# Side-chain swaps in a minibinder against a single-strand DNA-binding protein

The target is a single-strand DNA-binding protein from Micrococcales, or possibly one domain of it. Its binding site spans several strands and loops, where arginines and glutamates lie among exposed hydrophobic side chains.

Target sequence: MSAPAPAEAPPDLNEVRLVGRVSGEPAERVLPSGDPIVTLRVVVRRKASTARRNAAPVDTIDVACFSATTRRRAAALTADTVVEVEGSLRRRFFRTAQGAASRYEVEAASVRRVKG

Starting minibinder, 94 residues: GKSSDRRYQTLEALKKAEKYYEKYEKEFLELAAKNTPKTQIINTKDGPLRALVNLDKDDDGNEYYDIHVQDKDGASFEIEFPKKIVDEFKKKNQ

Predicted complex (target, then binder):
Amino acid sequence: MSAPAPAEAPPDLNEVRLVGRVSGEPAERVLPSGDPIVTLRVVVRRKASTARRNAAPVDTIDVACFSATTRRRAAALTADTVVEVEGSLRRRFFRTAQGAASRYEVEAASVRRVKG
Amino acid sequence: GKSSDRRYQTLEALKKAEKYYEKYEKEFLELAAKNTPKTQIINTKDGPLRALVNLDKDDDGNEYYDIHVQDKDGASFEIEFPKKIVDEFKKKNQ
């Protein structure tokens, strides 16, 4: 009886899907290269067991849009609009007076308004 | 995509950020204080740094300057200063 063949490693996966409300206004920005981007924040409520008196905790998720399609859709959004974002989790590194830091955000592959 | 590659940098880019910050902190503060909506240049002995400043707010409403920097080799990094620090810098260097 022979040992089974080693299993092949699965392909890497980095997928995010979130549904939430736009916080504030989308921001149009330009990279030093001249490339445009649009950024927005999406507020997602947690399934908290918090009752009654506690405000339900939320997560505010940063989203960056690079393609013409996602930039256009994001730029058209207004505060409190319900949206679905699909994309990848990305990490930005930056420097402060206190040293190196990082933030996570979603690089959007799609952005769409969700009907209420 | 290509522009997303310019935003999401490696840890080697962060090492460069530390080196440049230590040497050119004042120049970065000056760029933030000017807050020009165009790419600016800091000339270094290792080549030009391209920098773009944005004034932003965090979730609590605190303002900060974000400086996105790209060196001649394409490495990118960001430097942030609380607006208060930039304002104090402006007062001391009037």

All structures and binding effects here are computed rather than measured, and may be mistaken. Each candidate is built on the current lead, initially the starting design, and replaces it only by ranking higher.

## 1. Y21S

Binder Y21, in helix 1, rests against target R95. The binder with Y21S is a weaker predicted hit than the current lead. No reliable pose emerges, so lost packing against the arginine is only a possible cause.

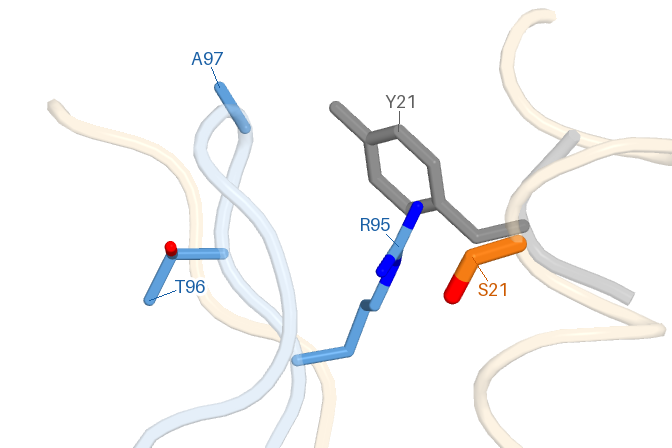
Y21S near target R95, T96 and A97, with the old side chain gray, the new one orange and target residues blue. In every panel, a dashed line is a polar contact in that particular model; only those that persist from model to model count as bonds in the text.

## 2. R6S

Binder R6, in the N-terminal loop, forms a salt bridge with target D35. R6S has a neutral influence on predicted binding and is set aside. The serine only grazes target L31, which suggests that the bridge is dispensable.

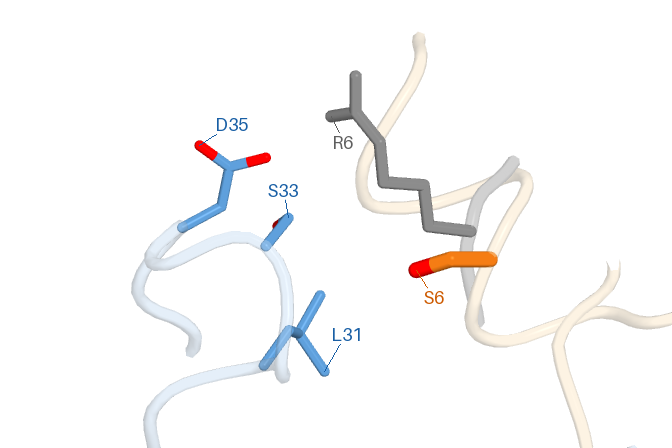
R6S beside target L31, S33 and D35.

## 3. Y8G

In the same binder loop, Y8 contacts target F66, R90, R92 and E107 and hydrogen-bonds to target E105. Here's the takeaway for Y8G: predicted binding improves, and this candidate becomes the current lead.

The glycine makes a backbone-to-backbone hydrogen bond with target F93. Without a side chain, the loop can probably approach the target strand closely enough to pair with it. That appears to outweigh losing both the ring's contacts and a salt bridge from binder D66 to target R29.

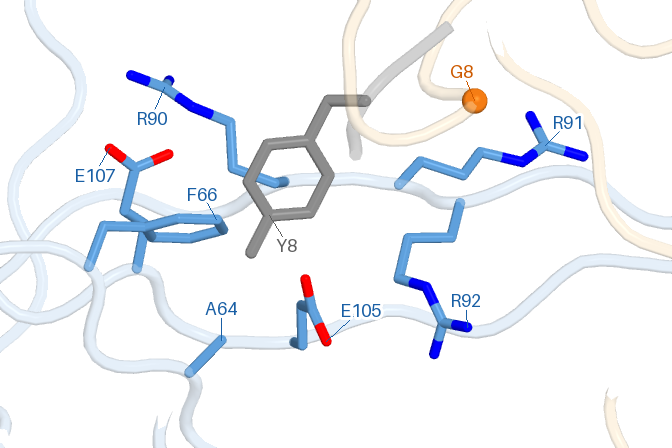
Y8G with target F66, R90, R92, E105 and E107.

## 4. R7L

The binder's neighboring loop residue, R7, lies against target I37, F66 and the like-charged R92, and forms a salt bridge with target E105. R7L gives a weaker predicted hit than the current lead. Leucine reaches only target L31, and is probably too short and nonpolar to replace arginine.

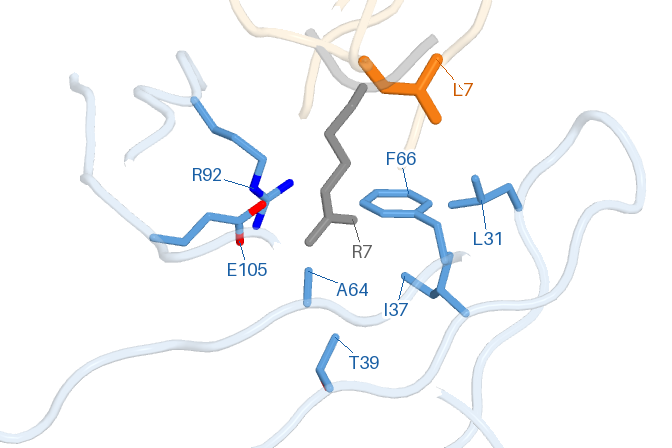
R7L among target L31, I37, F66, R92 and E105.

## 5. R7F

This swap puts an aromatic ring in place of binder R7, the partner of target E105. R7F is predicted to disfavor binding. The ring keeps contact with target F66 and R92, but not I37 or E105. A new salt bridge from binder E78 to target R103 apparently falls short of compensating.

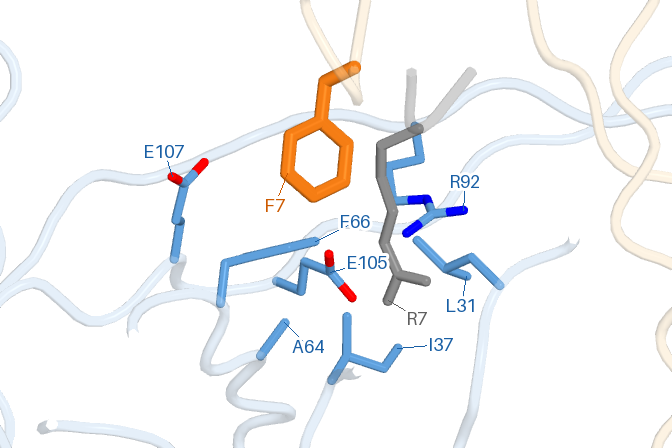
R7F among target I37, F66, R92 and E105.

## 6. R7Y+T10S

In the binder's N-terminal loop, R7 pairs with target E105, while T10 just brushes target F93. The takeaway for R7Y+T10S: predicted binding holds steady, so neither swap is kept.

The tyrosine lies against target L31, I37, F66 and R92, and the serine still brushes target F93. Binder R6 gains a salt bridge to target D35, which may help offset the lost pairing.

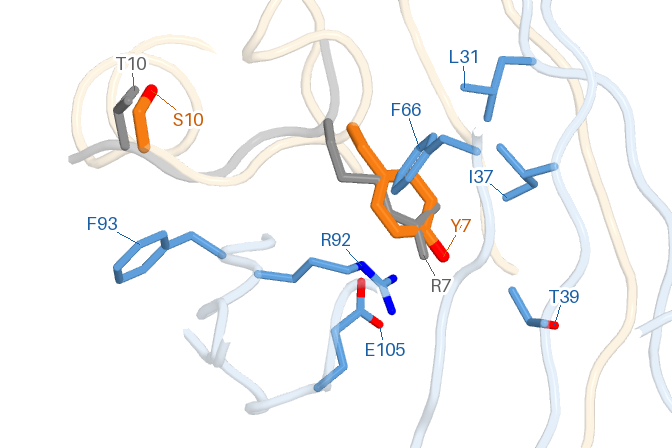
R7Y+T10S with target L31, I37, F66, R92 and F93.

## 7. Q70S

Binder Q70, on strand 3, sits against target P32. With Q70S, the binder is a weaker predicted hit than the current lead. Serine scarcely reaches the proline, and binder R7 loses its bridge to target E105. Shortening this side chain may therefore cost local packing and shift the wider interface.

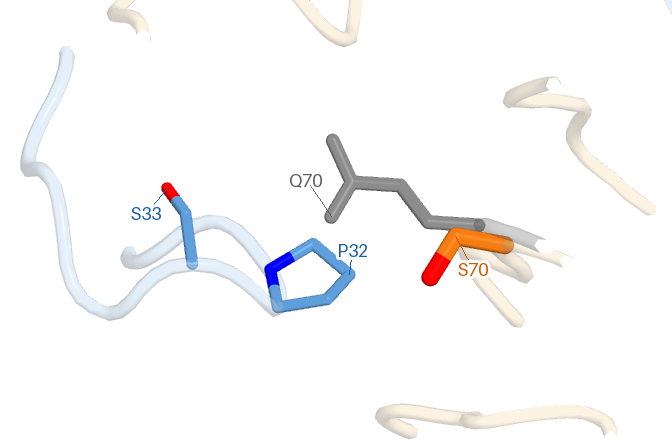
Q70S beside target P32 and S33.

## 8. E80Q

On binder strand 4, E80 contacts target F94, pairs backbones with target R95 and forms a salt bridge with target R103. E80Q is neutral for predicted binding and is not retained. Glutamine preserves everything but the salt bridge, suggesting that the negative charge adds little.

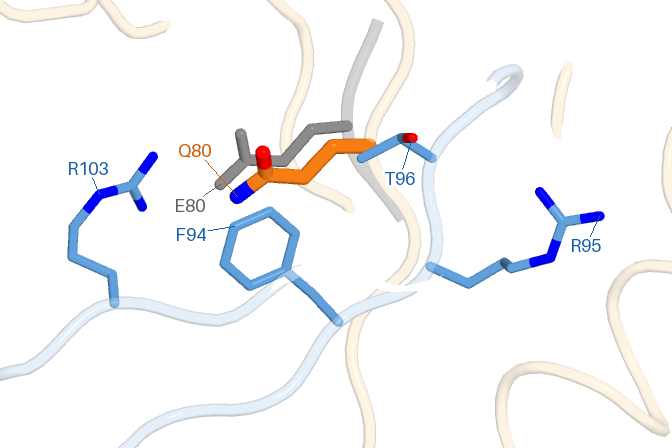
E80Q with target F94, R95 and R103.

## 9. R7W+Y21S

Binder R7 ties the N-terminal loop to target E105, and binder Y21 links helix 1 to target R95. For R7W+Y21S, the takeaway is that predicted binding deteriorates.

Tryptophan covers target L31, I37, T39, F66 and R92 and hydrogen-bonds to target E105, while serine hardly meets target R95. Y21S also ranks lower alone, so the tryptophan's own effect remains unclear.

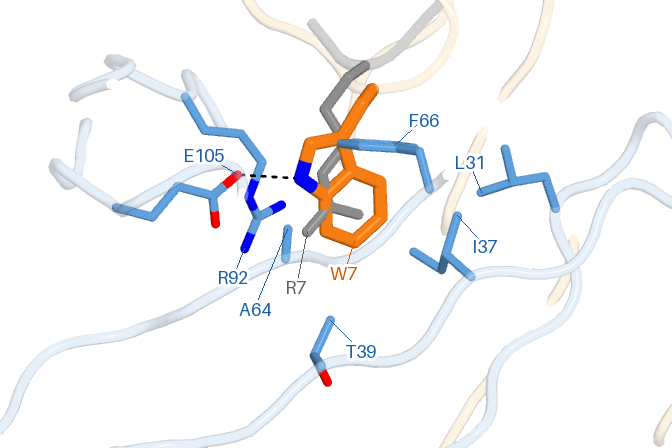
R7W among target L31, I37, T39, F66, R92 and E105.

## 10. L14Y

Binder L14, in helix 1, nestles against target F93 and A100. L14Y is expected to disfavor binding. Tyrosine touches the same residues, so the contacts do not explain the drop.

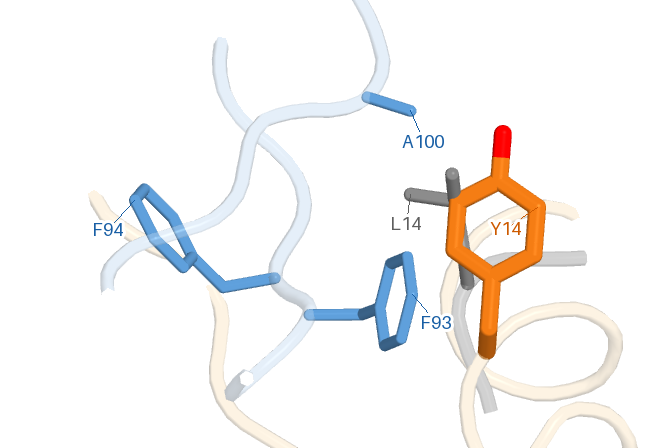
L14Y beside target F93, F94 and A100.

## 11. T10W

Binder T10, just before helix 1, makes only glancing contact with target F93. The takeaway for T10W: predicted binding deteriorates sharply. There is no dependable pose to inspect, though the bulky ring may not fit where the loop approaches the target.

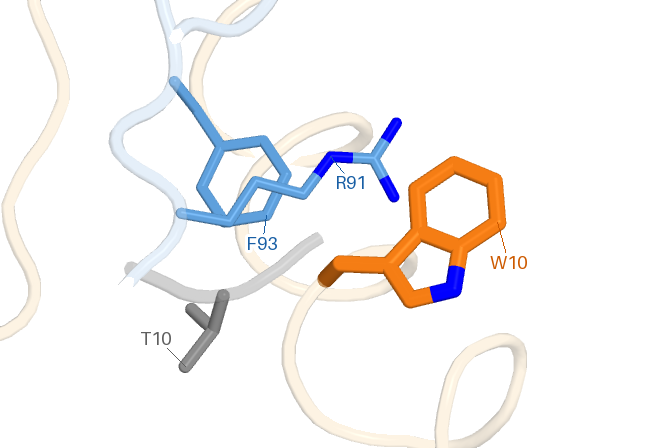
T10W near target R91 and F93.

## 12. R6Y

In the current lead, loop residue R6 only skims target L31. The binder with R6Y is a weaker predicted hit. Tyrosine settles on target L31 and P32, but binder Q70 loses that proline and binder R7 trades target E105 for E107. The new packing seems to displace more useful contacts.

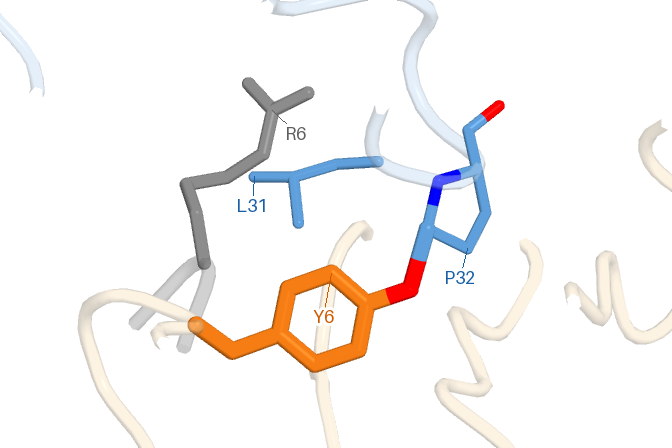
R6Y near target L31 and P32, with the old binder laid onto the new pose.

## 13. Y21K

This swap replaces binder Y21, the helix 1 ring lying on target R95, with lysine. Y21K is predicted to disfavor binding strongly. The pose is uncertain, but adding a positive charge beside an arginine could explain why lysine fares worse than serine.

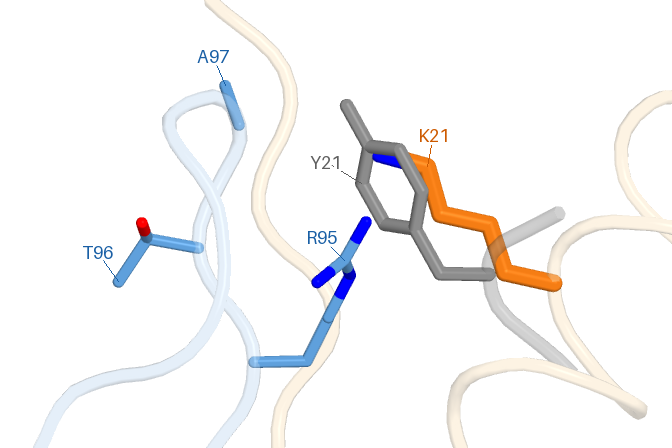
Y21K near target R95, T96 and A97.

## 14. T39I

Binder T39, in a loop, hydrogen-bonds to the backbone of target P32. Here's the takeaway for T39I: predicted binding improves, and the swap joins Y8G in the current lead.

Isoleucine gives up the hydrogen bond and presses against the proline, while binder D66 gains a salt bridge to target R92. Proline's ring is nonpolar, so covering it with a hydrocarbon side chain may be worth more than a hydrogen bond that water could also supply.

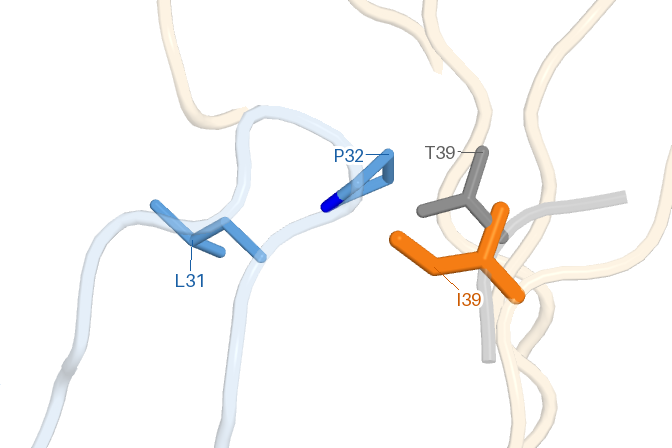
Binder swap T39I beside target L31 and P32.

## 15. R7Y

Binder R7, still bridging from its loop to target E105, now changes to tyrosine alone. R7Y yields a weaker predicted hit than the current lead.

The ring again covers target L31, I37, F66 and R92, but the bridge to target E105 disappears, as does that between binder D66 and target R92. Those losses probably outweigh the packing. The earlier tie for R7Y+T10S could reflect either T10S or the different lead.

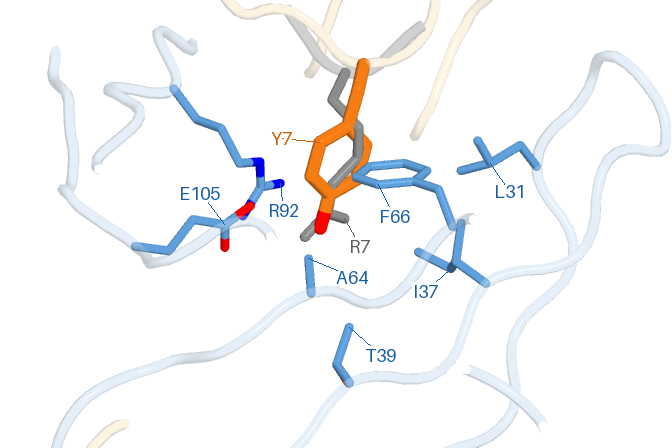
R7Y among target L31, I37, F66, R92 and E105.

## 16. R50V+I85K

Binder R50, on strand 2, hydrogen-bonds to the backbone of target P32, and binder I85, in helix 2, lightly touches target A97 and Q98. R50V+I85K strongly disfavors binding in the prediction.

Valine contacts the proline without the hydrogen bond, lysine meets target A97, and binder R7 loses its packing against target I37 and R92. The missing bond or the shifted contacts may be responsible, but neither swap can be singled out.

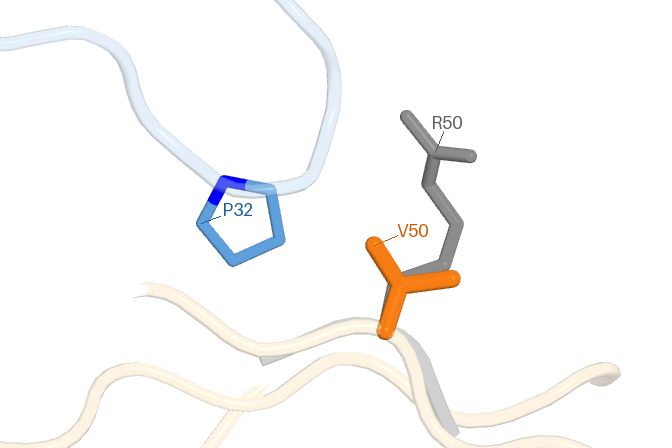
R50V beside target P32.

## 17. N54Y+E80R

On binder strand 2, N54 touches and hydrogen-bonds to target R29. On strand 4, binder E80 contacts target F94 and R95 and bridges to target R103. The takeaway for N54Y+E80R: predicted binding improves, and both swaps enter the current lead.

Tyrosine lies along target R29 and hydrogen-bonds to the backbone of target V30. Arginine keeps the glutamate's packing and backbone pairing, although it sits near the positive target R92 and R103. New salt bridges, from binder D59 to target R103 and binder R6 to target E107, may offset that repulsion. The credit belongs to the pair, since neither swap is tested alone.

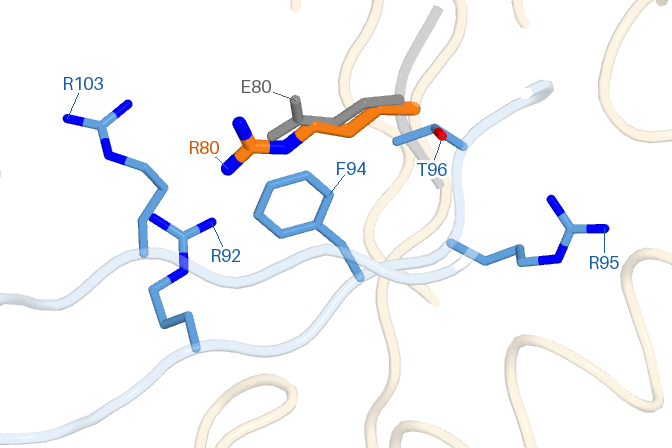
E80R with target R92, F94, R95 and R103.

## 18. L52V

Binder L52, on strand 2, spans target V30, L31 and P32. The binder with L52V is a stronger predicted hit and becomes the current lead. Valine retains only the proline contact, so added packing cannot explain the gain. Its branched shape suits strands, and it may leave more room for binder Y54.

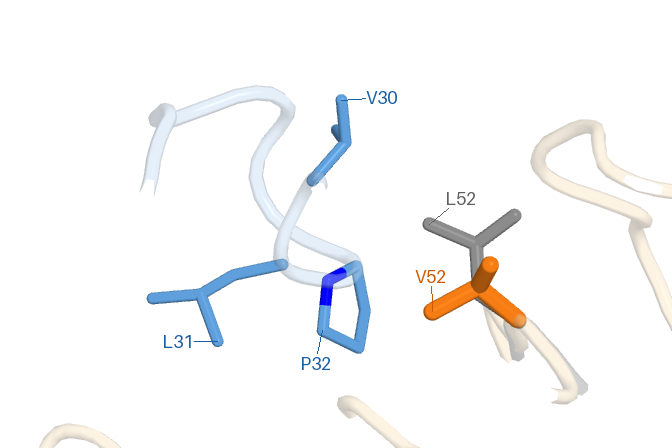
L52V beside target V30, L31 and P32.

## 19. Y21L

Binder Y21 now reaches from helix 1 to both target R95 and T96. Y21L is predicted to disfavor binding. Leucine makes only faint contact with either, and a new salt bridge from binder E18 to target R95 does not compensate. Together with the serine and lysine results, this suggests that a flat ring against the arginine matters more than hydrophobicity alone.

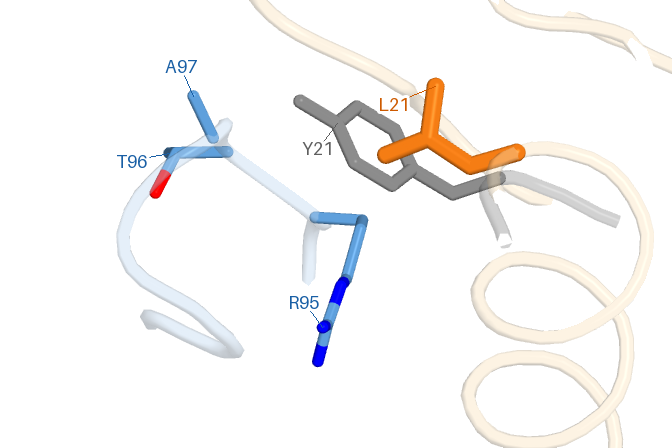
Y21L near target R95, T96 and A97.

## The best design and what the predictions favor

The best design combines Y8G+T39I+L52V+N54Y+E80R. It ranks far above the start in predicted binding, and its interface is modelled with confidence.

Final sequence: GKSSDRRGQTLEALKKAEKYYEKYEKEFLELAAKNTPKIQIINTKDGPLRAVVYLDKDDDGNEYYDIHVQDKDGASFEIRFPKKIVDEFKKKNQ

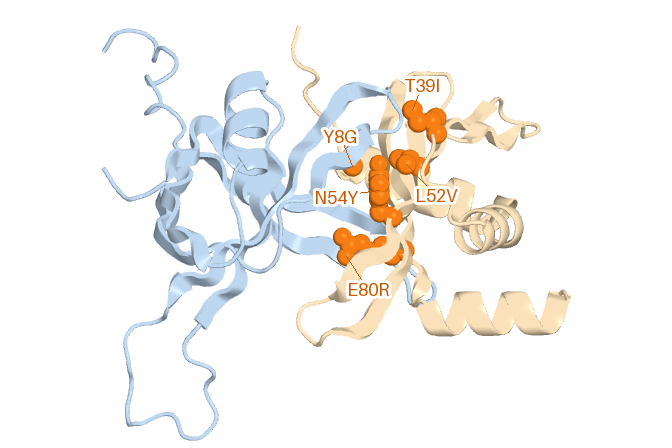
The whole final complex, with the target pale blue, the binder pale orange and side chains that differ from the start as orange spheres.

Along target F93 to R95, the predictions favor backbone pairing supported by packing. Binder G8, E78 and R80 supply the hydrogen bonds, binder L11 and L14 cover target F93, and binder Y21 lays a ring on target R95. Binder position 80 need not be acidic.

Around target P32, they favor branched nonpolar residues at binder positions 39 and 52, with binder Q70 and probably R50 retained. Nearby, binder Y54 is favored in combination with R80. At binder position 7, arginine appears best suited, pairing with target E105 while lying on target I37 and F66.

The predictions argue against removing the binder's ring at position 21, especially for lysine, against uncharged replacements at 7 alone, and against large aromatic side chains at 6, 14 and above all 10.